# Designing an antibody against a Streptomyces phosphopantetheine-binding protein

The target is a phosphopantetheine-binding protein from Streptomyces, shown here as a sequence that may be only one domain of it.

Target: MTALVKEISELWGEYLDGCEVGADDDFFALGGNSLIGIRIIDRVTRDYGVELSVRDFYLAQTPARVAELIEQGRAQR

Starting antibody, heavy and light variable domains: VH: DVQLQQSGAELVRPGASVKLSCKASGYTSTINIFHWVKQTPVHGLEWIGAIDPDIGREAYSQKFKGKATKTADKSSSTAYMELRSLTSEDSAVYYCTIADVDTMTPKYWGQGTLVTVSS VL: DIVMTQSPKSMSMSVGERVTLSCKASENIGSHLSWYQQKPEQSPKLLIYGASNRYTGVPDRFTGSGSATDFTLTLSSVQAEDLADYYCGQNIMIDLTFGAGTKLELK

The two are predicted to dock like this:
């Protein structure tokens, strides 16, 4: 896994009361909700230049899979 | 079309538990998310939680975490919700509703189950 | 949590009048907004999804509009069968929140 996975895990932790977030931890199981999800999506757009759809974010579940989506979005440019 | 049939009304005593069911019938071709919604005159419509059996995801409103547990039987298209340690604050009509993941829209609603907790 | 604020709480109308109901979200929810009708002792029924799409069987006098945070439901000509409570609800992800509702009454 890339340094990107670690960055996304740390980003989730910022919104989840500083809890340690693993690469394969489920967003909603950790207490994520739509408010936090929207803010994370906005942060990903600002920090990585990739606009994630809400559907793709919902289906991704984990930081590792979100990182994959970001990498795919960069490659398709 | 999809139809949702909920279990019948419950009259229970404080401290008991109750298990509600919601059976979906009809054809769907996408991932289905079962939601549970509580309705009271004081608080209106309150989301309790959801279960997406196709991807194994559960979510709960923070208010109802510990009060409600959800399960689903994918083969029978039935969702269940158990309410524990009942109090008069749990007296309400409980709805199930189904959304697909593509729209996230609660399109189909069950008829509701009245739960009355009386001493 | 995303808070949904509806106004007015209630209104009294005559048959044939035009009605506009407001729903505001505390966060940008794009077009992930639904409108529901609920009559006494009945379950909610979907009217509008995706902010502006009429659900199957919904009369064309119902029109949804808006995006981001400000949404409206318009009835172009109220009929007697339209007297009900109306709720908005956000469904951007798995967790749902609903407005407190607007009660539409006959004068």
């Amino acid at each position: 896994m890339t340094a990107l996975v670690k960055e996304i895990s740390e980003l989730w932790g910022e919104y989840l009361d500083g809890c340690e977030v693993g690469a394969d931890d489920d967003f909603f199981a950790l207490g994520g909700n739509s408010l936090i999800g929207i803010r994370i999506i906005d942060r990903v757009t600002r920090d990585y230049g990739v606009e994630l759809s809400v559907r793709d974010f919902y289906l991704a579940q984990t930081p590792a899979r979100v990182a994959e989506l970001i990498e795919q979005g960069r490659a398709q440019r | 079309d999809v139809q949702l049939q909920q279990s019948g009304a419950e009259l229970v005593r404080p401290g008991a538990s109750v298990k509600l069911s919601c059976k979906a019938s009809g054809y769907t071709s996408t991932i289905n998310i079962f939601h549970w919604v509580k309705q009271t005159p004081v608080h209106g419509l309150e989301w309790i939680g959801a279960i997406d059996p196709d991807i194994g995801r559960e979510a709960y409103s923070q208010k109802f975490k510990g009060k409600a547990t959800k399960t689903a039987d994918k083969s029978s298209s039935t969702a269940y919700m158990e309410l524990r340690s009942l109090t008069s604050e749990d007296s309400a009509v409980y709805y199930c509703t189904i959304a697909d993941v593509d729209t996230m829209t609660p399109k189909y609603w069950g008829q509701g189950t009245l739960v009355t907790v009386s001493s | 949590d995303i808070v949904m604020t509806q106004s007015p709480k209630s209104m009294s109308m005559s048959v044939g009048e035009r009605v506009t109901l407001s729903c505001k979200a505390s966060e940008n929810i794009g077009s992930h907004l639904s409108w529901y009708q609920q009559k006494p002792e009945q379950s909610p029924k979907l009217l509008i999804y995706g902010a502006s799409n009429r659900y199957t069987g919904v009369p064309d006098r119902f029109t949804g509009s808006g995006s981001a945070t400000d949404f409206t439901l318009t009835l172009s000509s109220v009929q007697a069968e339209d007297l009900a409570d109306y709720y908005c609800g956000q469904n951007i992800m798995i967790d749902l929140t609903f407005g407190a509702g607007t009660k539409l009454e006959l004068k």

Every structure and every binding outcome below comes from computational prediction, not from an experiment. Binder residues carry the prefix H: (heavy chain) or L: (light chain) and are numbered sequentially along each chain; residues without a prefix belong to the target. Each variant is built on the working design, the best predicted so far.

## CDR-H3, CDR-H2 and the first light-chain loop

The first variant combines H:D102P in CDR-H3 with L:E27T in CDR-L1. H:D102 forms a salt bridge with the target's R55. L:E27 forms another with R39 and also rests against L35 and I38. In the H:D102P, L:E27T variant, the interaction with the target is predicted to be greatly weakened, and the working design stays as it was. The model finds no reliable placement for the new residues. Both mutations remove a negative charge that faces an arginine, which may contribute, though the pair can't be separated.

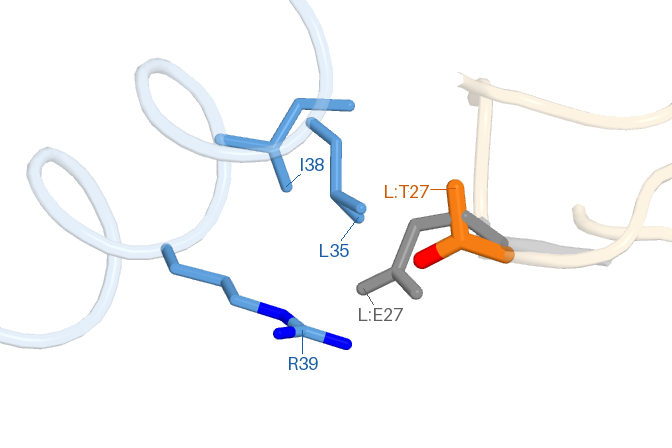
Close-up of L:E27T laid onto the earlier design's pose, with the old side chain in gray, the new one in orange and the target's L35, I38 and R39 in blue. These views use one predicted model apiece and draw its polar contacts as dashes; the description keeps to bonds found in a majority of the models.

Next come two CDR-H2 mutations, H:R57W and H:A59S. H:R57 is a busy residue: it pairs with D26, lies along F28, Y58 and Q61, and hydrogen-bonds to the backbone of Y58. H:A59 makes a small contact with F28. With H:R57W and H:A59S in place, predicted binding falls sharply, so neither is kept. No trustworthy interface emerges to compare. Tryptophan is large but uncharged, so the loss of the charge pair with D26 is one possible factor.

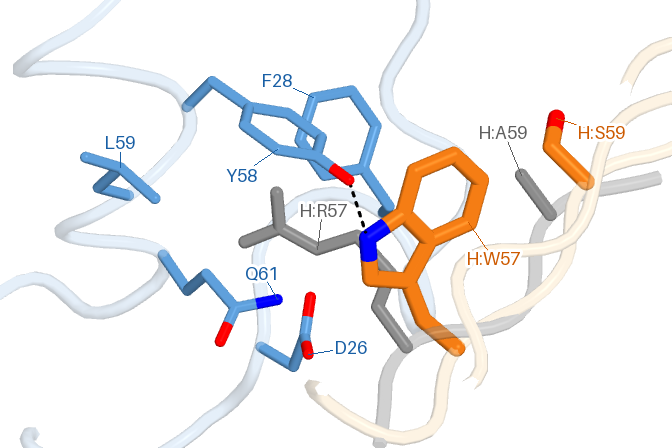
H:R57W and H:A59S, shown with the target's D26, F28, Y58, L59 and Q61.

The third variant pairs H:V101F in CDR-H3 with L:N28L in CDR-L1. H:V101 sits against Y58 and L59, while L:N28 only grazes I38. The predicted change in binding is essentially none, and the working design is retained. H:F101 keeps both of its contacts and adds R55; L:L28 still just brushes I38. The larger aromatic ring reaches more of the target, but the prediction shows no benefit from it.

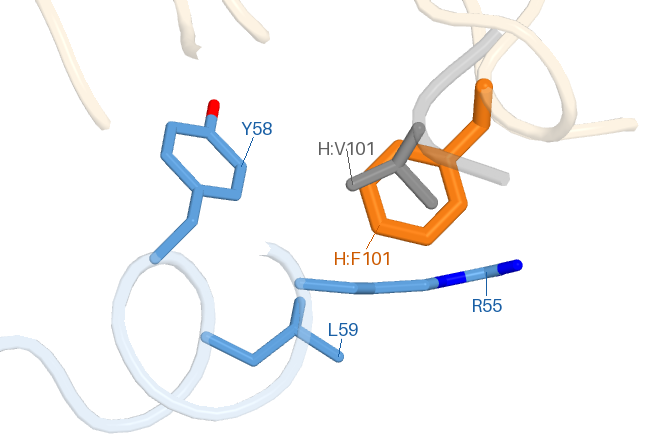
H:V101F beside the target's R55, Y58 and L59.

H:D102Y and L:E27W return to the two acidic residues from the first variant, H:D102 facing R55 and L:E27 facing R39, L35 and I38. In this variant, the interaction with the target is predicted to be about preserved, which is not enough to replace the working design. Both salt bridges are gone, but H:Y102 lies against R55, and L:W27 covers L35, I38 and R39. Contact from large aromatic side chains may make up for the lost charge pairs.

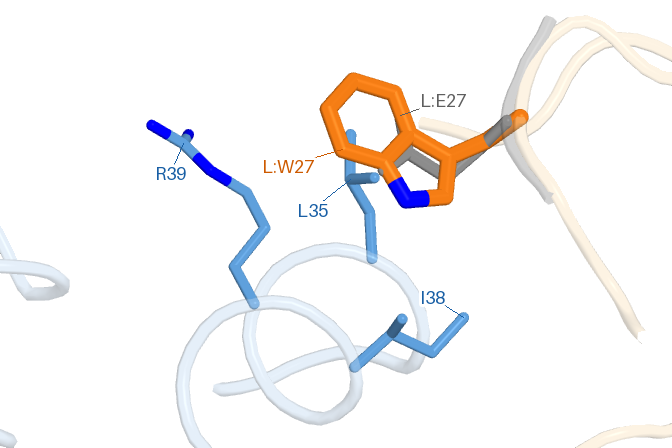
L:E27W with the target's L35, I38 and R39.

## CDR-H2 and the third light-chain loop

H:R57Y changes the same CDR-H2 arginine, with its links to D26, F28, Y58 and Q61. It is joined by L:D95E in CDR-L3. L:D95 touches N33 and S34, and hydrogen-bonds to both the side chain and the backbone of S34. With H:R57Y and L:D95E in place, binding is predicted to fall by a large margin, and the working design is unchanged. The new contacts can't be read with confidence. Tyrosine lacks arginine's charge, while glutamate keeps aspartate's charge on a longer side chain; either change could matter.

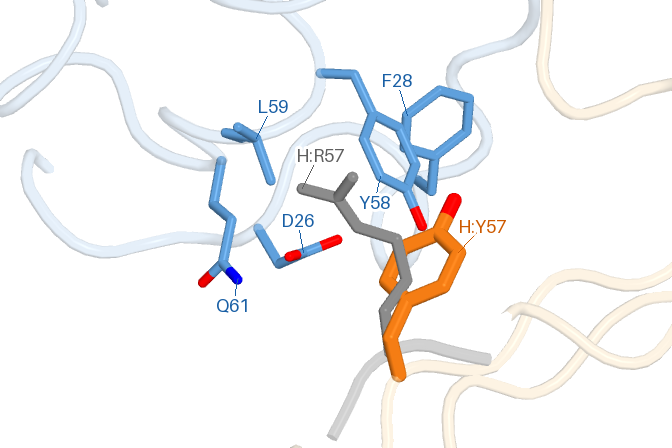
H:R57Y laid onto the earlier design's pose, with the target's D26, F28, Y58, L59 and Q61.

The next variant carries H:I33V in CDR-H1, where the isoleucine rests against Y58, and H:R57I in CDR-H2, where the arginine makes its usual charged and polar contacts. The predicted change in binding is a large decrease, and both mutations are dropped. The modelled interface is too uncertain to interpret. H:I33V is a modest trim of a greasy side chain, whereas H:R57I removes a charge and all side-chain hydrogen bonding, so the second looks the likelier problem, without proof.

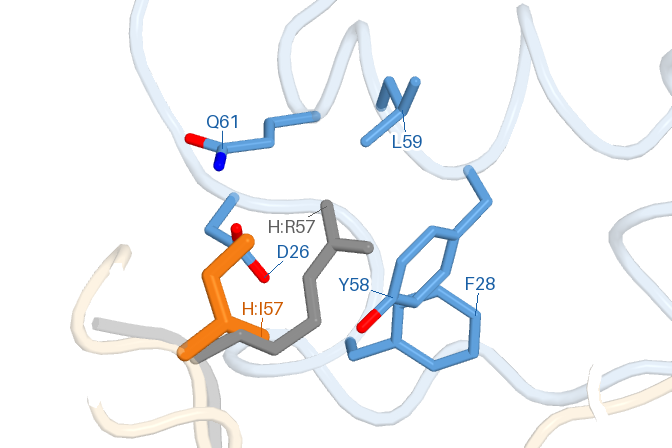
H:R57I laid onto the earlier design's pose, with the target's D26, F28, Y58, L59 and Q61.

L:N28Q and L:D95A follow, both on the light chain. L:N28 makes only slight contact with I38; L:D95 holds S34 through its hydrogen bonds and also touches N33. In the L:N28Q, L:D95A variant, the interaction with the target is predicted to be weakened, and the working design carries on. The model gives no dependable contacts for either new residue. Alanine's side chain can't hydrogen-bond to S34, which offers a reasonable explanation.

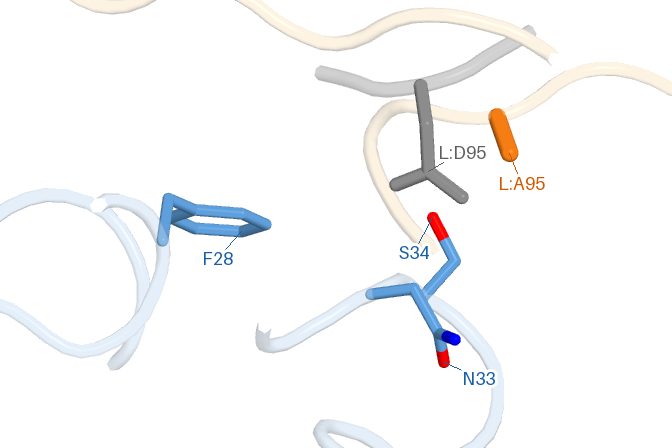
L:D95A near the target's F28, N33 and S34.

## Around Y58 and S34

H:I55Y in CDR-H2 and H:M104F in CDR-H3 both replace residues that sit against Y58. With H:I55Y and H:M104F in place, binding is predicted to rise, and both are carried forward. H:Y55 now lies against L59, while H:F104 keeps Y58 and gains V54. Elsewhere, the backbone of L:M93 picks up a hydrogen bond to S34. Aromatic side chains seem to suit this largely hydrophobic patch, though the two contributions are not separated.

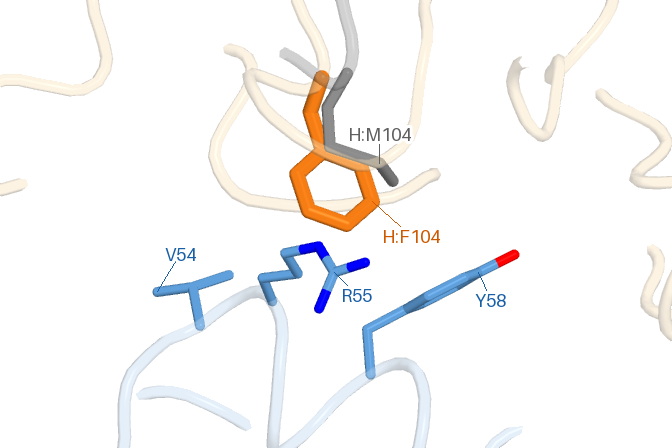
H:M104F with the target's V54, R55 and Y58.

On this new working design, L:E27V is combined with L:M93Y. L:E27 touches L35 and pairs with R39. L:M93 nestles among F28, S34, V54 and F57, with its backbone bonded to S34. The predicted change in binding is a large decrease, so the mutations are not kept. L:V27 still meets L35, and L:Y93 actually touches more residues, adding F27 and Y58, but its backbone bond to S34 is gone. The contacts alone don't account for so large a drop.

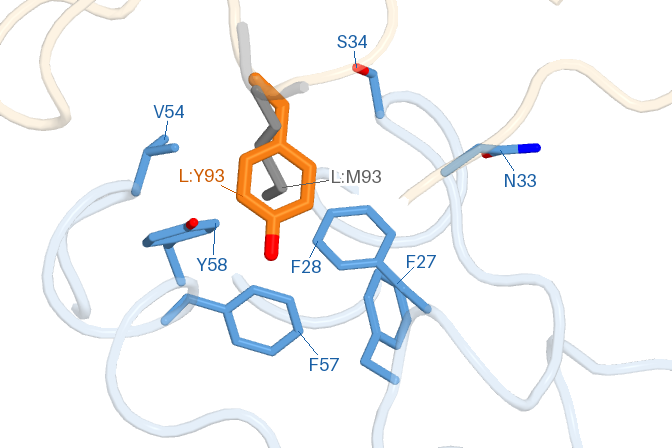
L:M93Y among the target's F27, F28, N33, S34, V54, F57 and Y58.

L:I92E and L:D95E put two glutamates in CDR-L3. L:I92 rests against S34 and I38, and L:D95 makes its contacts with N33 and S34. In this variant, the interaction with the target is predicted to be severely weakened, and the working design holds. No clear set of new contacts results. A charged side chain is a poor match for I38, so L:I92E may well contribute.

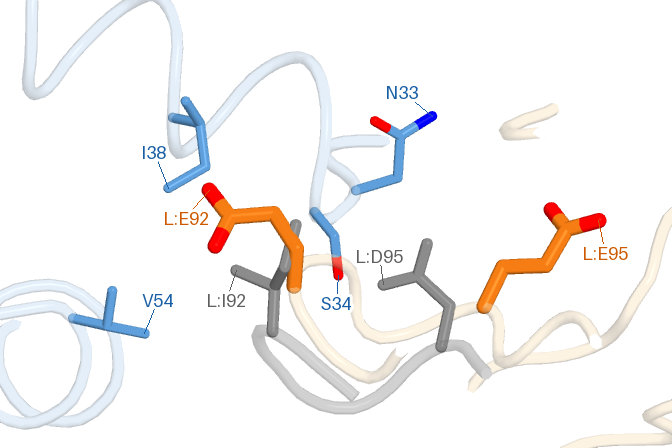
L:I92E and L:D95E laid onto the earlier design's pose, with the target's N33, S34, I38 and V54.

## From CDR-L1 across to CDR-H3

L:G30H fills a CDR-L1 position with no steady contact to the target. With it comes L:I94L in CDR-L3, where the isoleucine lies against F28 and Y58. With L:G30H and L:I94L in place, binding is predicted to rise, and both join the working design. L:H30 sits against I38 and hydrogen-bonds to D42; L:L94 keeps the same two neighbors as before. The new contacts make L:H30 the more visible change, but the gain belongs to the pair.

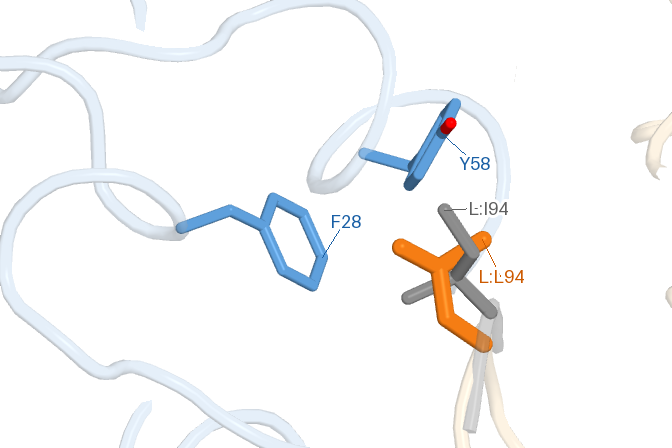
L:I94L with the target's F28 and Y58.

L:E27P and L:D95L are tried together next. L:E27 touches L35 and pairs with R39, while L:D95 touches and hydrogen-bonds to S34. The predicted change in binding is a decrease, and the working design remains. L:P27 keeps L35 but loses R39; L:L95 still touches S34 but without the hydrogen bonds. Leucine's nonpolar side chain can't replace those bonds, a likely part of the cost.

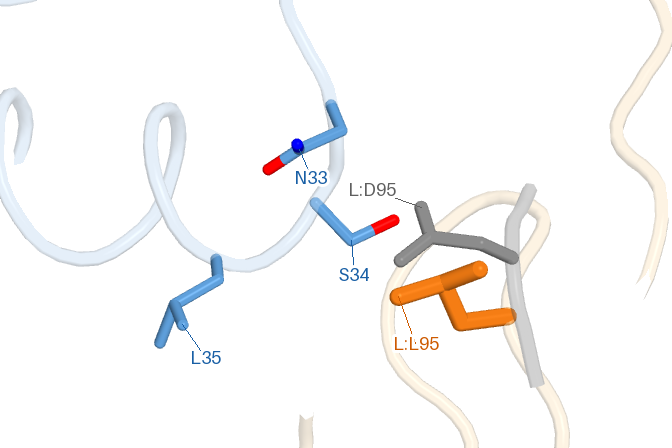
L:D95L beside the target's N33, S34 and L35.

H:Y55I and H:D102L alter both heavy-chain loops. H:Y55 now rests against L59 and Q61, and H:D102 keeps its salt bridge with R55. In the H:Y55I, H:D102L variant, the interaction with the target is predicted to be much weaker, and neither mutation is adopted. H:I55 shifts to Y58, and H:L102 has only faint contact with R55. Leucine offers R55 neither a charge nor an aromatic ring, which may explain part of the loss.

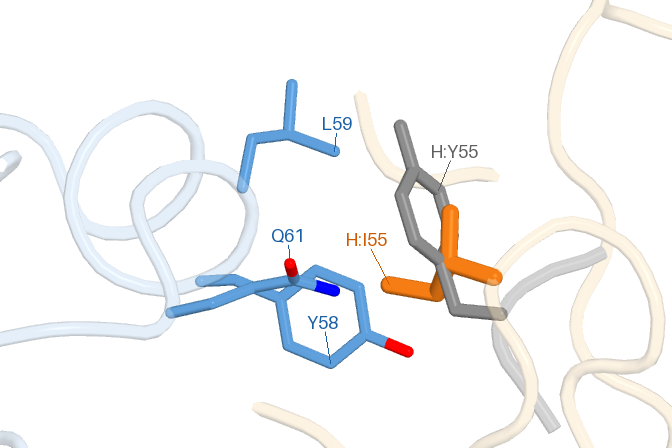
H:Y55I with the target's Y58, L59 and Q61.

H:R57Y appears again, now with H:F104R. H:R57 still bonds to D26 and Y58 and covers F28 and Q61; H:F104 sits against V54 and Y58. With H:R57Y and H:F104R in place, predicted binding falls steeply, leaving the working design as it was. Its interface can't be modelled with any certainty. H:F104R puts a charge where an aromatic ring had met hydrophobic V54, a plausible mismatch.

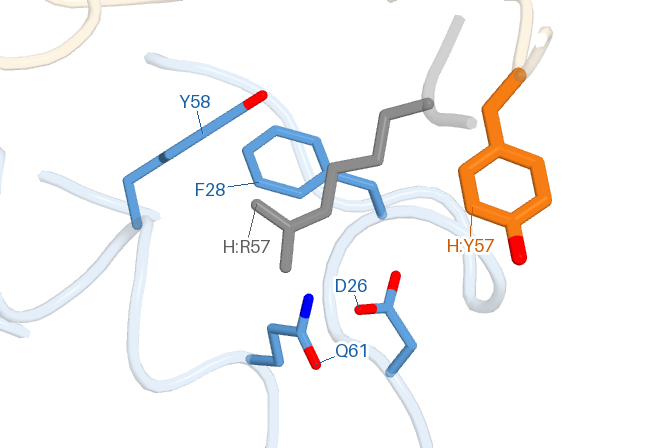
H:R57Y laid onto the earlier design's pose, with the target's D26, F28, Y58 and Q61.

## The CDR-H2 edge near L59 and Q61

H:Y55R replaces the tyrosine lying against L59 and Q61, and L:E27P removes the glutamate that touches L35 and pairs with R39. The predicted change in binding is an increase, and both mutations are carried forward. H:R55 reaches Y58 and L59, and L:P27 keeps its contact with L35. Arginine's long side chain can lie along hydrophobic neighbors despite its charge, and the salt bridge with R39 appears dispensable here.

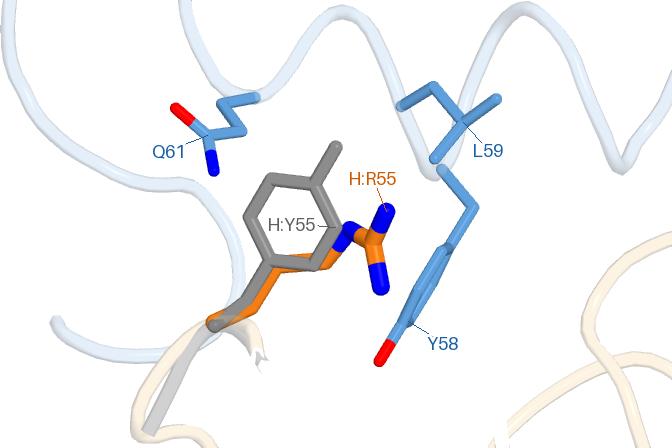
H:Y55R with the target's Y58, L59 and Q61.

H:R57S is then paired with L:L94V. H:R57 makes its full set of contacts around D26, F28, Y58 and Q61, and L:L94 covers F28 and Y58. In this variant, the interaction with the target is predicted to be weakened, so the working design stays. H:S57 barely reaches Y58 and Q61, though H:R55 gains hydrogen bonds to Q61 and the backbone of L59. L:V94 keeps both contacts. Serine is probably too small to stand in for the arginine.

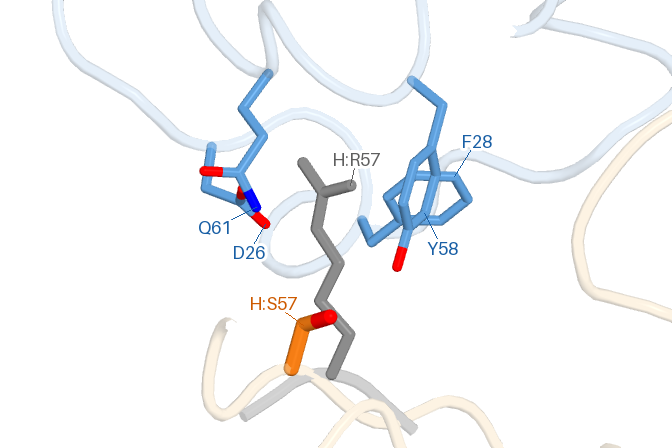
H:R57S near the target's D26, F28, Y58 and Q61.

H:R57P and L:L94M change the same two positions, with the same starting contacts. With H:R57P and L:L94M in place, binding is predicted to stay about level, and the working design is kept. H:P57 retains only F28, while L:M94 still covers F28 and Y58. H:R55 also gains a hydrogen bond to the backbone of L59, which might offset some of what is lost.

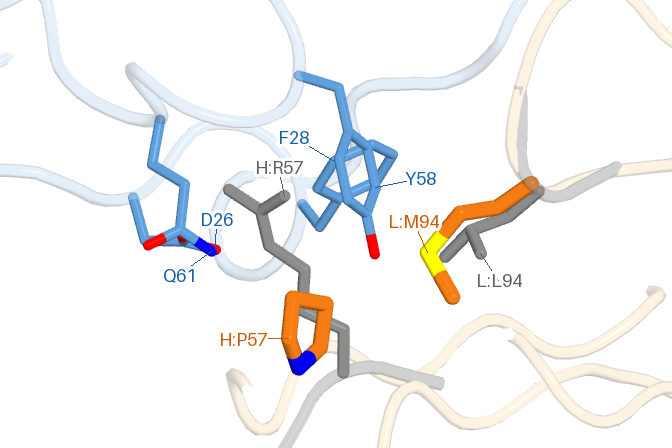
H:R57P and L:L94M with the target's D26, F28, Y58 and Q61.

## The final complex

The best design overall is the one formed by H:Y55R and L:E27P, which also carries H:M104F, L:G30H and L:I94L. It is predicted to bind far better than the starting antibody.

Final design: VH: DVQLQQSGAELVRPGASVKLSCKASGYTSTINIFHWVKQTPVHGLEWIGAIDPDRGREAYSQKFKGKATKTADKSSSTAYMELRSLTSEDSAVYYCTIADVDTFTPKYWGQGTLVTVSS VL: DIVMTQSPKSMSMSVGERVTLSCKASPNIHSHLSWYQQKPEQSPKLLIYGASNRYTGVPDRFTGSGSATDFTLTLSSVQAEDLADYYCGQNIMLDLTFGAGTKLELK

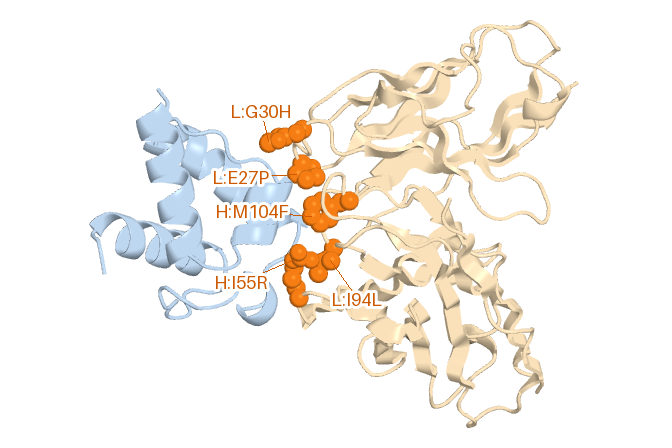
The whole final complex, with the target in pale blue, the binder in pale orange and the side chains that differ from the start as orange spheres.

## What this target wants from a binder

The predictions favor a heavy chain that surrounds Y58 with mixed chemistry. At H:57, arginine is the best-supported choice: it joins D26, F28, Y58 and Q61, and tryptophan, tyrosine, isoleucine and serine all appear in weaker variants. Proline held level alongside L:L94M, so the arginine isn't strictly essential. At H:104, an aromatic side chain against V54 and Y58 is favored, and arginine is a risk. H:55 can be tyrosine or, better still in its pairing, arginine; isoleucine looks less suitable. H:102 should offer R55 either a negative charge or an aromatic ring, while proline and leucine are doubtful.

On the light chain, the firmest lesson is to keep aspartate at L:95, where it hydrogen-bonds to S34. Glutamate, alanine and leucine there all came with weaker predictions, though always beside another mutation. L:92 and L:94 should stay hydrophobic, near I38 and V54 for the first and F28 and Y58 for the second. Methionine at L:93 suits its mostly hydrophobic surroundings, and more contacts from tyrosine did not help. Histidine at L:30 is worth keeping for its links to I38 and D42.

L:27 is more forgiving: tryptophan and proline can both work, so pairing with R39 isn't required. Above all, the predictions advise against placing charge in the hydrophobic parts of the interface, giving up the hydrogen bonds to S34, or judging a mutation by its number of contacts alone.